# Fitting a nanobody to an N-acetyltransferase

The target site on this N-acetyltransferase posed a mixed chemical problem. Its helices, strands and loops put charged arginines and glutamates beside greasy valines and prolines, so a binder had to cover hydrophobic patches without stranding charges away from water.

Target sequence: MEPVPRVRRLQPSDWRLLREVRLEMLKDTPMAYVESLESARRQTDTQWQERAAAMSGNCSLTLVADAGQDGSTFCGLMRVVVKDRQSTEKPLQAMLLSVYVAPGHRGLGLADELLNEACKAASEELAAGSIQLGVHEDNSRALAFYRRHGFETTGASRPYPQDTSKLELTMERQLS

Starting nanobody: EVQLVESGGGLVQAGGSLRLSCVASGIDFVSEELAWYRQPPGNERDWVATITYYGTIYADSVKGRFTVSRDNAKNTLYLQMNSLEPEDTATYYCWDHMFVIWGQGTLVTVSS

In silico complex, binder last:
Amino acid sequence: MEPVPRVRRLQPSDWRLLREVRLEMLKDTPMAYVESLESARRQTDTQWQERAAAMSGNCSLTLVADAGQDGSTFCGLMRVVVKDRQSTEKPLQAMLLSVYVAPGHRGLGLADELLNEACKAASEELAAGSIQLGVHEDNSRALAFYRRHGFETTGASRPYPQDTSKLELTMERQLS
Amino acid sequence: EVQLVESGGGLVQAGGSLRLSCVASGIDFVSEELAWYRQPPGNERDWVATITYYGTIYADSVKGRFTVSRDNAKNTLYLQMNSLEPEDTATYYCWDHMFVIWGQGTLVTVSS
Repeated sequence: MEPVPRVRRLQPSDWRLLREVRLEMLKDTPMAYVESLESARRQTDTQWQERAAAMSGNCSLTLVADAGQDGSTFCGLMRVVVKDRQSTEKPLQAMLLSVYVAPGHRGLGLADELLNEACKAASEELAAGSIQLGVHEDNSRALAFYRRHGFETTGASRPYPQDTSKLELTMERQLS
Repeated sequence: EVQLVESGGGLVQAGGSLRLSCVASGIDFVSEELAWYRQPPGNERDWVATITYYGTIYADSVKGRFTVSRDNAKNTLYLQMNSLEPEDTATYYCWDHMFVIWGQGTLVTVSS
């Protein structure tokens, strides 16, 4: 019997599990993230602890999919952050970052659950009125996924850092 | 306490140059993505330039005039701004992708 992954909040004490899933993300889909696998492997335990704490703060929270056995691995995550912590304008804007679901867990609704919880947390906990993300212009699967969840392209874009002949498109969803 | 502090802003005439600095404290700049954004008066914050492991990328409006660079030994990100135009007037912010933190901003005013 395989355990069903549990969506929960990343805690600072999860830094070892965070490190492992981040290394997996960078190995699995290196073109989806700017950070290199080699750079991440060089980071110290203290640096990973700092990353985990930064991803579990009051302006930044992270949903993880905990595989549930003996604390062995995360199989997905999505991070939500306040776009501008200093803004006095309400409602705030959020960003969705670090989106990942492990290959063995794709197609089973886990990404939908993570995104639903991330948008809910952005609205309810971060007081965000909208949430934005960046996506590669050729990633039709991700574009379709986000559109099903109420995201639309804004018309804003930038050169894709890993291949400047391509674009990263900004998508946005209104919350509440 | 993790902080980013921008400096180097000021008043400059059109055609002039400024160099902005952003110093990190409380963290090492370990992120492979650092950026400059700017907020013109009464407008939203706009992306200006990004430096990554793969190189540098720029918004079309600043390409060829602005250069982003970093000095990891000093935990400092730089923005060299040349051929400044009145439309470059804004508060400039540095941004760290890994920690998702902003500096307090430094005001650049370009007079005609």

Structures and binding outcomes here were all computed, not measured. Numbering runs sequentially along each chain, without an antibody scheme. A script chose the mutations, all in the nanobody, and each mutant was compared with the baseline, the best design up to that point.

## Thr52Asp and Tyr54Leu

In the nanobody's CDR2 loop, Thr52 and Tyr54 both rested against target Val34, and Tyr54 also reached Gln162. The mutant was a far poorer predicted binder, with no reliable pose. A carboxylate beside hydrophobic Val34 may have been costly, though losing the ring could also have mattered.

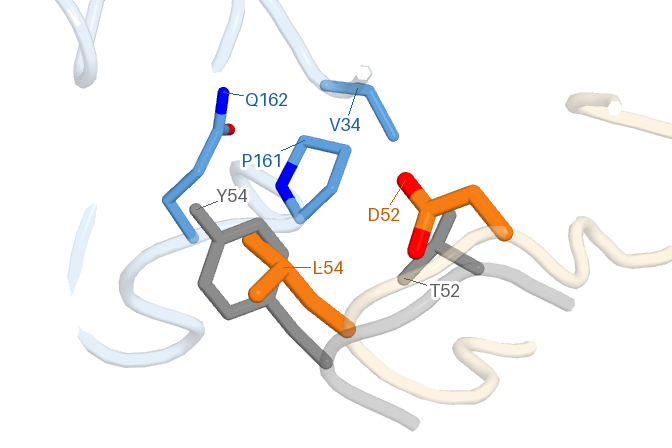
Thr52Asp and Tyr54Leu laid onto the earlier pose near Val34, Pro161 and Gln162, with old side chains gray, new ones orange and target residues blue. Throughout, dashed lines are the polar contacts of just the one model drawn; the text follows the consensus of the predictions, so the two can differ.

## His97Leu and Met98Leu

In CDR3, His97 only grazed target Arg79 and Leu97. Met98 lay against target Arg51 and hydrogen-bonded to Arg79 through its backbone. The pair was predicted to improve binding and became the baseline.

Leu98 kept methionine's contacts, while the binder's new Leu97 met the target's Leu97, a plausible hydrophobic gain. The pose also shifted, bringing binder Tyr37 and Trp95 to target Lys83 and parting binder Glu32 from target Glu35.

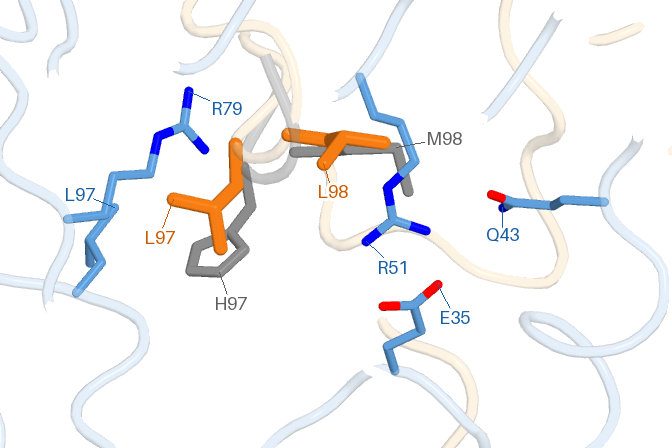
His97Leu and Met98Leu near target Glu35, Arg51, Arg79 and Leu97.

## Ser31Asp, Glu33Ala, Tyr54Arg and Val100Ala

In CDR1, Ser31 hydrogen-bonded to target Ser39 and Gln43, and Glu33 formed a salt bridge with Arg158. Tyr54 covered target Val34 and Gln162, and Val100 touched Val81. Predicted binding fell sharply. With no dependable pose and changes in every CDR, the cause remained unclear.

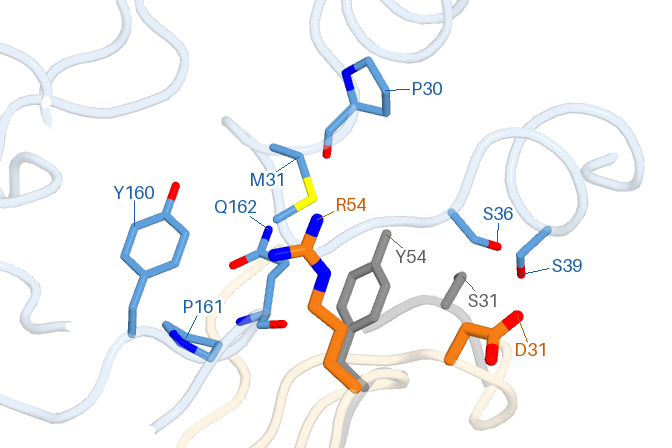
Ser31Asp and Tyr54Arg laid onto the earlier pose near target Met31, Ser39 and Gln162.

## Glu33Asp and Tyr54Phe

These mutations shortened the acid paired with target Arg158 and removed the hydroxyl from the ring beside Val34 and Gln162. The result was a much poorer predicted binder that could not be placed confidently. The old contacts did not explain so large a loss.

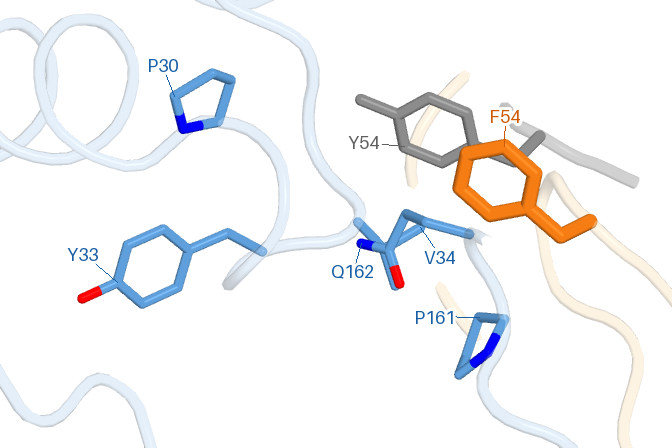
Tyr54Phe near target Val34, Pro161 and Gln162.

## Ser31Leu, Glu33Leu, Thr52Phe and Ile57Ala

Ser31 and Glu33 made polar contacts with target Ser39, Gln43 and Arg158. Thr52 touched target Val34, and Ile57 lay along Arg158 and Pro159. This set was predicted to impair binding severely and gave no trustworthy pose. Lost hydrogen bonds, crowding at Val34 or thinner packing at Pro159 could each have contributed.

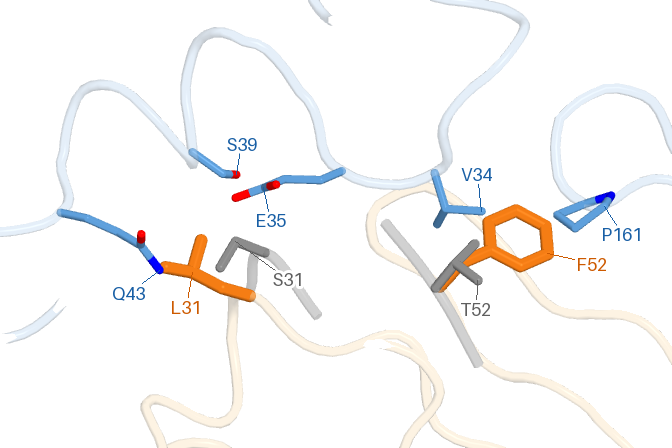
Ser31Leu and Thr52Phe near target Val34, Ser39 and Gln43.

## Ile57Trp and Leu97Trp

Tryptophans replaced Ile57, beside target Arg158 and Pro159, and binder Leu97, beside the target's Leu97. The mutant was a far poorer predicted binder, its placement uncertain. One or both large rings may have lacked room.

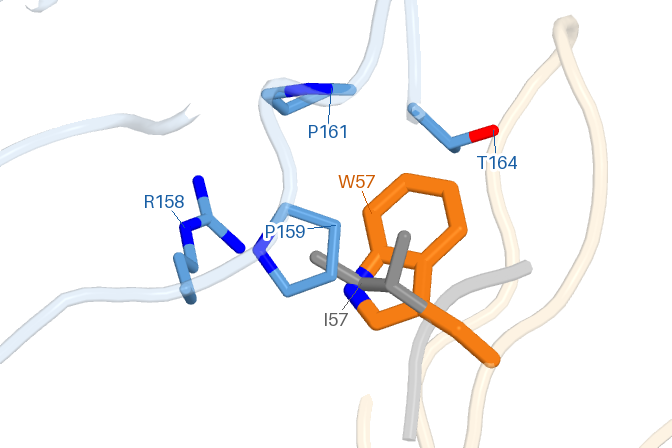
Ile57Trp near target Arg158, Pro159 and Pro161.

## Phe99Tyr and Val100Ile

In CDR3, Phe99 leaned on target Glu50 and Ala54, and Val100 on Val81. Together these mutations were predicted to impair binding greatly, and no convincing pose emerged. Extra bulk beside Val81 was one possible, untested cause.

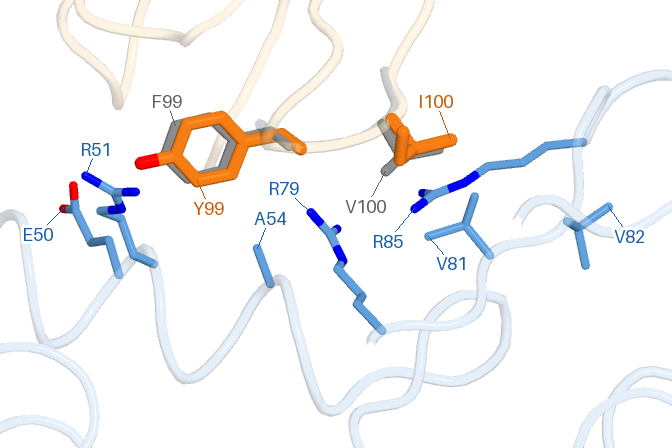
Phe99Tyr and Val100Ile near target Glu50, Ala54 and Val81.

## Gly26Arg, Asp28Glu, Ile57Ala and Leu97Phe

Gly26 brushed target Glu50, and Asp28 brushed Ser39 and Gln47. Ile57 sat more firmly on target Arg158 and Pro159, as did binder Leu97 on the target's Leu97. Predicted binding was much weaker, without a reliable pose. Ile57Ala again removed hydrophobic surface, but its share of the loss was unknown.

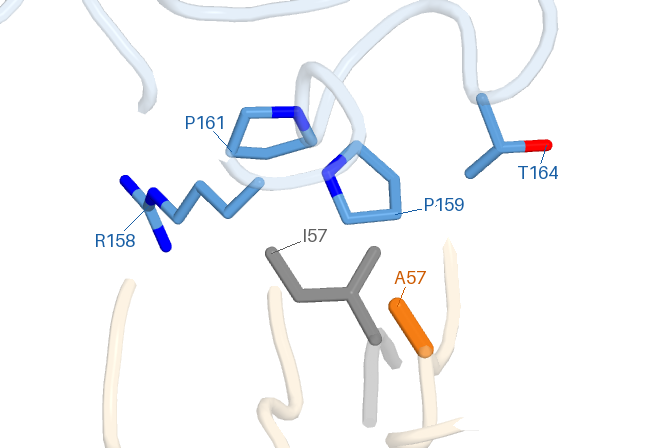
Ile57Ala near target Arg158, Pro159 and Pro161.

## Gly26Leu, Ser31Ile, Tyr53Phe and Phe99Glu

Gly26 skimmed target Glu50, Ser31 bonded to Ser39 and Gln43, Tyr53 touched Ser36, and Phe99 covered Glu50 and Ala54. This was a far poorer predicted binder, with no settled placement. Among several suspects, Phe99Glu swapped a ring for an acid that target Glu50 might repel.

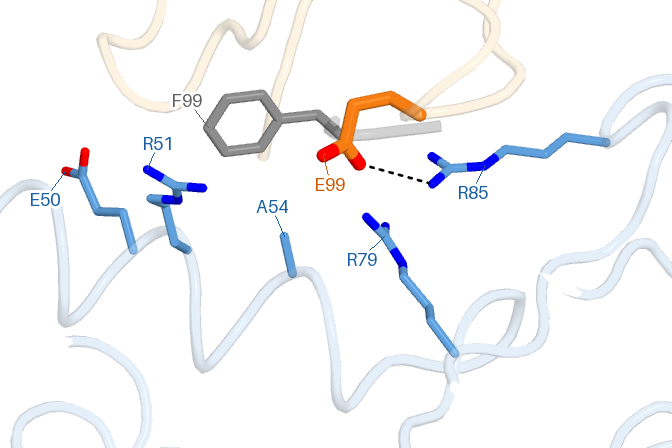
Phe99Glu near target Glu50, Arg51 and Ala54.

## Glu33Ser and Val100Ala

Glu33 held the salt bridge to target Arg158, and Val100 contacted Val81. Shrinking both gave a better predicted binder, which became the baseline.

Ser33 only grazed target Val34, while Ala100 still reached Val81. In a shifted pose, binder Trp95 moved from target Lys83 to Val81, and backbone hydrogen bonds linked binder Arg45 to Lys83 and Phe99 to Arg79. Binder Glu44 also left the like-charged target Glu89, although Tyr37 lost its bond to Lys83. The salt bridge was evidently dispensable, perhaps because smaller side chains allowed a better seating.

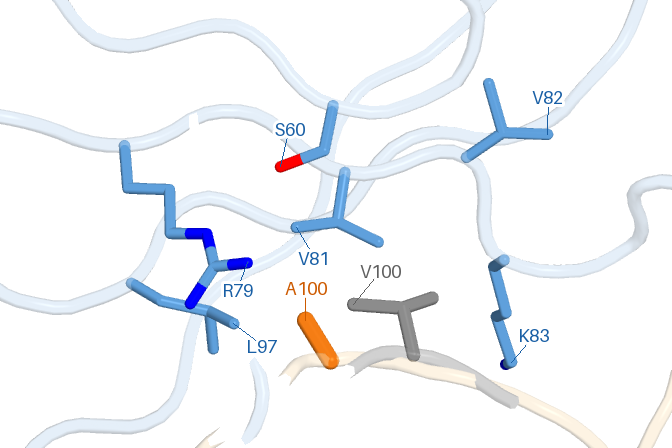
Val100Ala near target Arg79, Val81 and Lys83.

## Tyr54Arg and Gly55Ala

Tyr54 now rested on target Pro161 and Gln162, and Gly55 had no steady partner. These mutations were predicted to improve binding and were carried forward.

Arg54 lay against target Met31 and Gln162, and Ala55 brushed Pro161 and Thr164. Binder Tyr53 gained contacts with target Val34 and Ser36 and a hydrogen bond to Gln162, which may have outweighed lost CDR3 packing on target Val81 and Leu97. Tyr54Arg, like Val100Ala, had earlier belonged to a much poorer predicted binder, so context mattered.

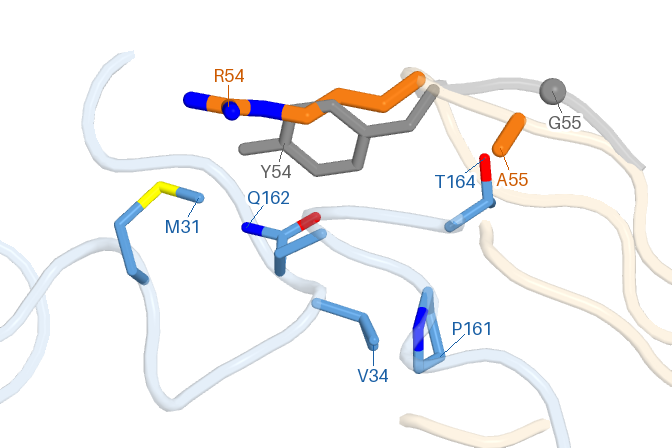
Tyr54Arg and Gly55Ala near target Met31, Pro161, Gln162 and Thr164.

## Ser33Tyr and Thr50Trp

Ser33 by now sat against target Val34, while Thr50 in CDR2 scarcely reached Arg158. The mutant was a poorer predicted binder.

Tyr33 stayed on Val34, Trp50 packed against Arg158, and binder Trp95 regained Val81. However, binder Arg54 lost target Met31 and Ile57 lost Pro161, suggesting that the added bulk displaced CDR2.

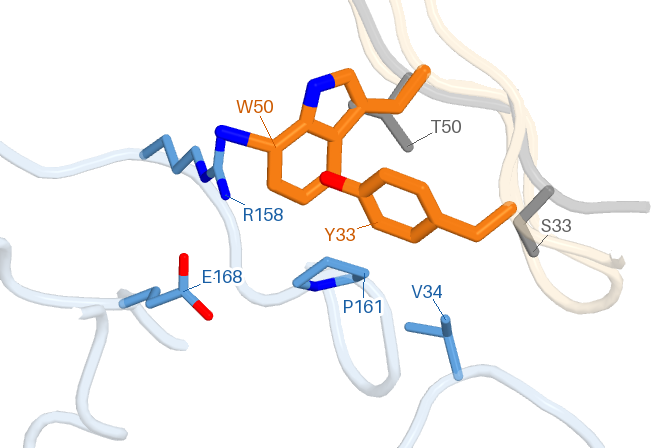
Ser33Tyr and Thr50Trp near target Val34, Arg158 and Pro161.

## Thr50Asp and Leu97Met

Thr50 made only glancing contact with target Arg158, and binder Leu97 now lay on Val34. The pair was predicted to impair binding.

Asp50 formed a salt bridge with Arg158, while Met97 hardly touched Val34. The bridge may not have repaid the cost of stripping water from its charges, though the methionine's effect could not be separated.

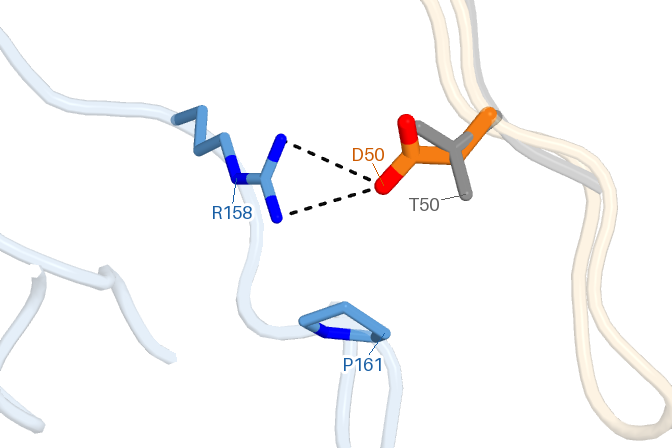
Thr50Asp near target Arg158 and Pro161.

## Thr52Tyr and Leu98Glu

Thr52 touched target Val34. Leu98 lay along target Arg51, its backbone bonded to Arg79. Predicted binding dropped steeply, and the pose became unreliable. Tyrosine may have crowded Val34, or glutamate may have suited the hydrocarbon stem of Arg51 less well than leucine or methionine had.

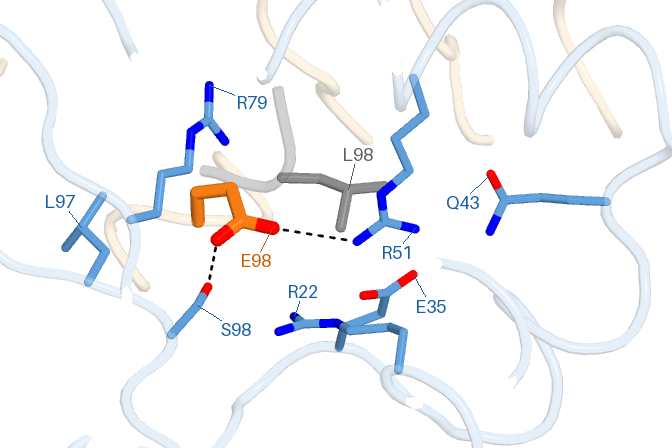
Leu98Glu near target Glu35, Arg51 and Arg79.

## Val30Gly, Glu32Asn, Leu97Asp and Phe99Tyr

Val30 and Glu32 in CDR1 had no steady target contacts. Binder Leu97 touched target Val34, and Phe99 lay on Glu50 and Arg51 with a backbone bond to Arg79. The combination was a better predicted binder and became the baseline.

Gly30 and Asn32 found no steady partners, Asp97 grazed target Val34 and Arg79, and Tyr99 kept phenylalanine's contacts. Binder Thr50 gained a hydrogen bond to target Arg158 and Trp95 returned to Val81, while Arg54 left Met31. The benefit may have been indirect, and no single mutation could be credited.

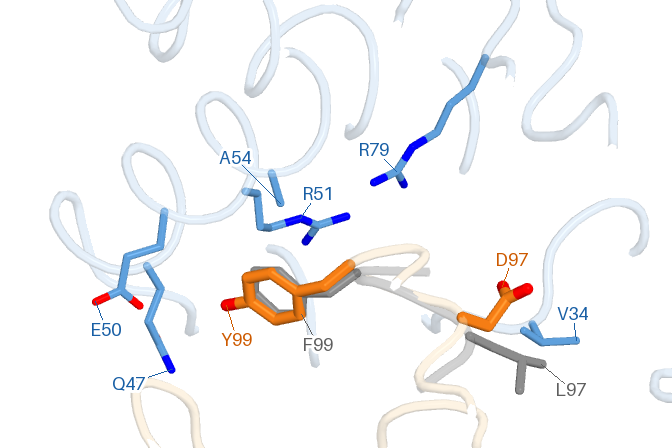
Leu97Asp and Phe99Tyr near target Val34, Glu50, Arg51 and Arg79.

## Ser31Asn, Ser33Arg, Tyr53Phe and Tyr99Phe

Ser31 skimmed target Ser39, and Ser33 touched Val34. Tyr53 contacted target Val34 and Ser36 and hydrogen-bonded to Gln162, while Tyr99 lay on Glu50 and Arg51. This mutant was a far poorer predicted binder and lacked a credible pose. Phenylalanine had been tolerated at 99, so likelier causes included losing the Tyr53 hydroxyl or placing Arg33 near target Arg158.

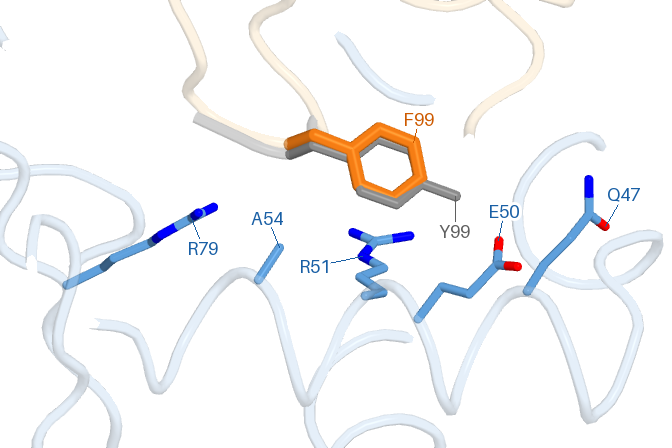
Tyr99Phe near target Glu50, Arg51 and Arg79.

## What this target wants

The best design was the baseline that introduced Val30Gly, Glu32Asn, Leu97Asp and Phe99Tyr. It also carried Glu33Ser, Tyr54Arg, Gly55Ala, Met98Leu and Val100Ala, and was a far better predicted binder than the start, with a confidently modelled interface.

Final nanobody: EVQLVESGGGLVQAGGSLRLSCVASGIDFGSNSLAWYRQPPGNERDWVATITYRATIYADSVKGRFTVSRDNAKNTLYLQMNSLEPEDTATYYCWDDLYAIWGQGTLVTVSS

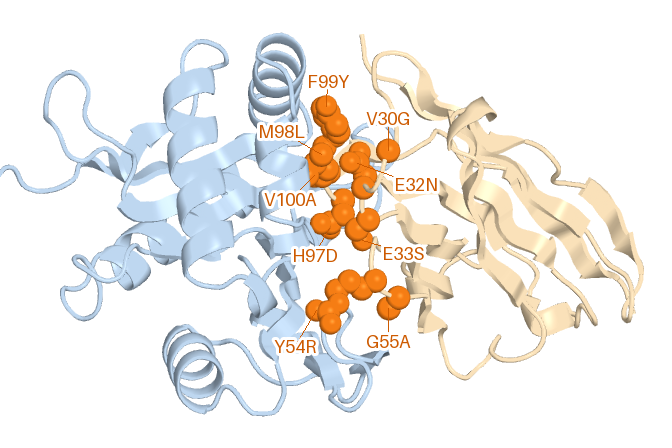
The final complex, with the target pale blue, the binder pale orange and side chains that differ from the start as orange spheres.

Around target Val34, the predictions favored compact binder residues, Ser33 and Thr52, alongside Tyr53, which combined packing with a hydrogen bond to Gln162. Binder Arg54 bonded to that glutamine's backbone. Along target Arg158 to Pro161, they favored hydrophobic cover from Trp47 and Ile57 and a neutral hydrogen bond from Thr50.

In CDR3, they favored hydrophobic Leu98 against target Glu35 and Arg51, an aromatic residue at 99 against Glu50 and Arg51, and backbone bonds from both to Arg79. A small residue suited position 100, and 97 tolerated leucine or aspartate. Binder Trp95 and Trp102, never mutated, together covered target Val81, Lys83, Met95 and Leu97.

The predictions disfavored large rings at binder positions 33, 50, 52, 57 and 97, acids at 50, 52, 98 and 99, and replacing Ser31 or Tyr53. Each warning came from combined mutations, so none is firm alone. Overall, the predictions favored well-fitted packing and hydrogen bonds over a salt bridge to target Arg158.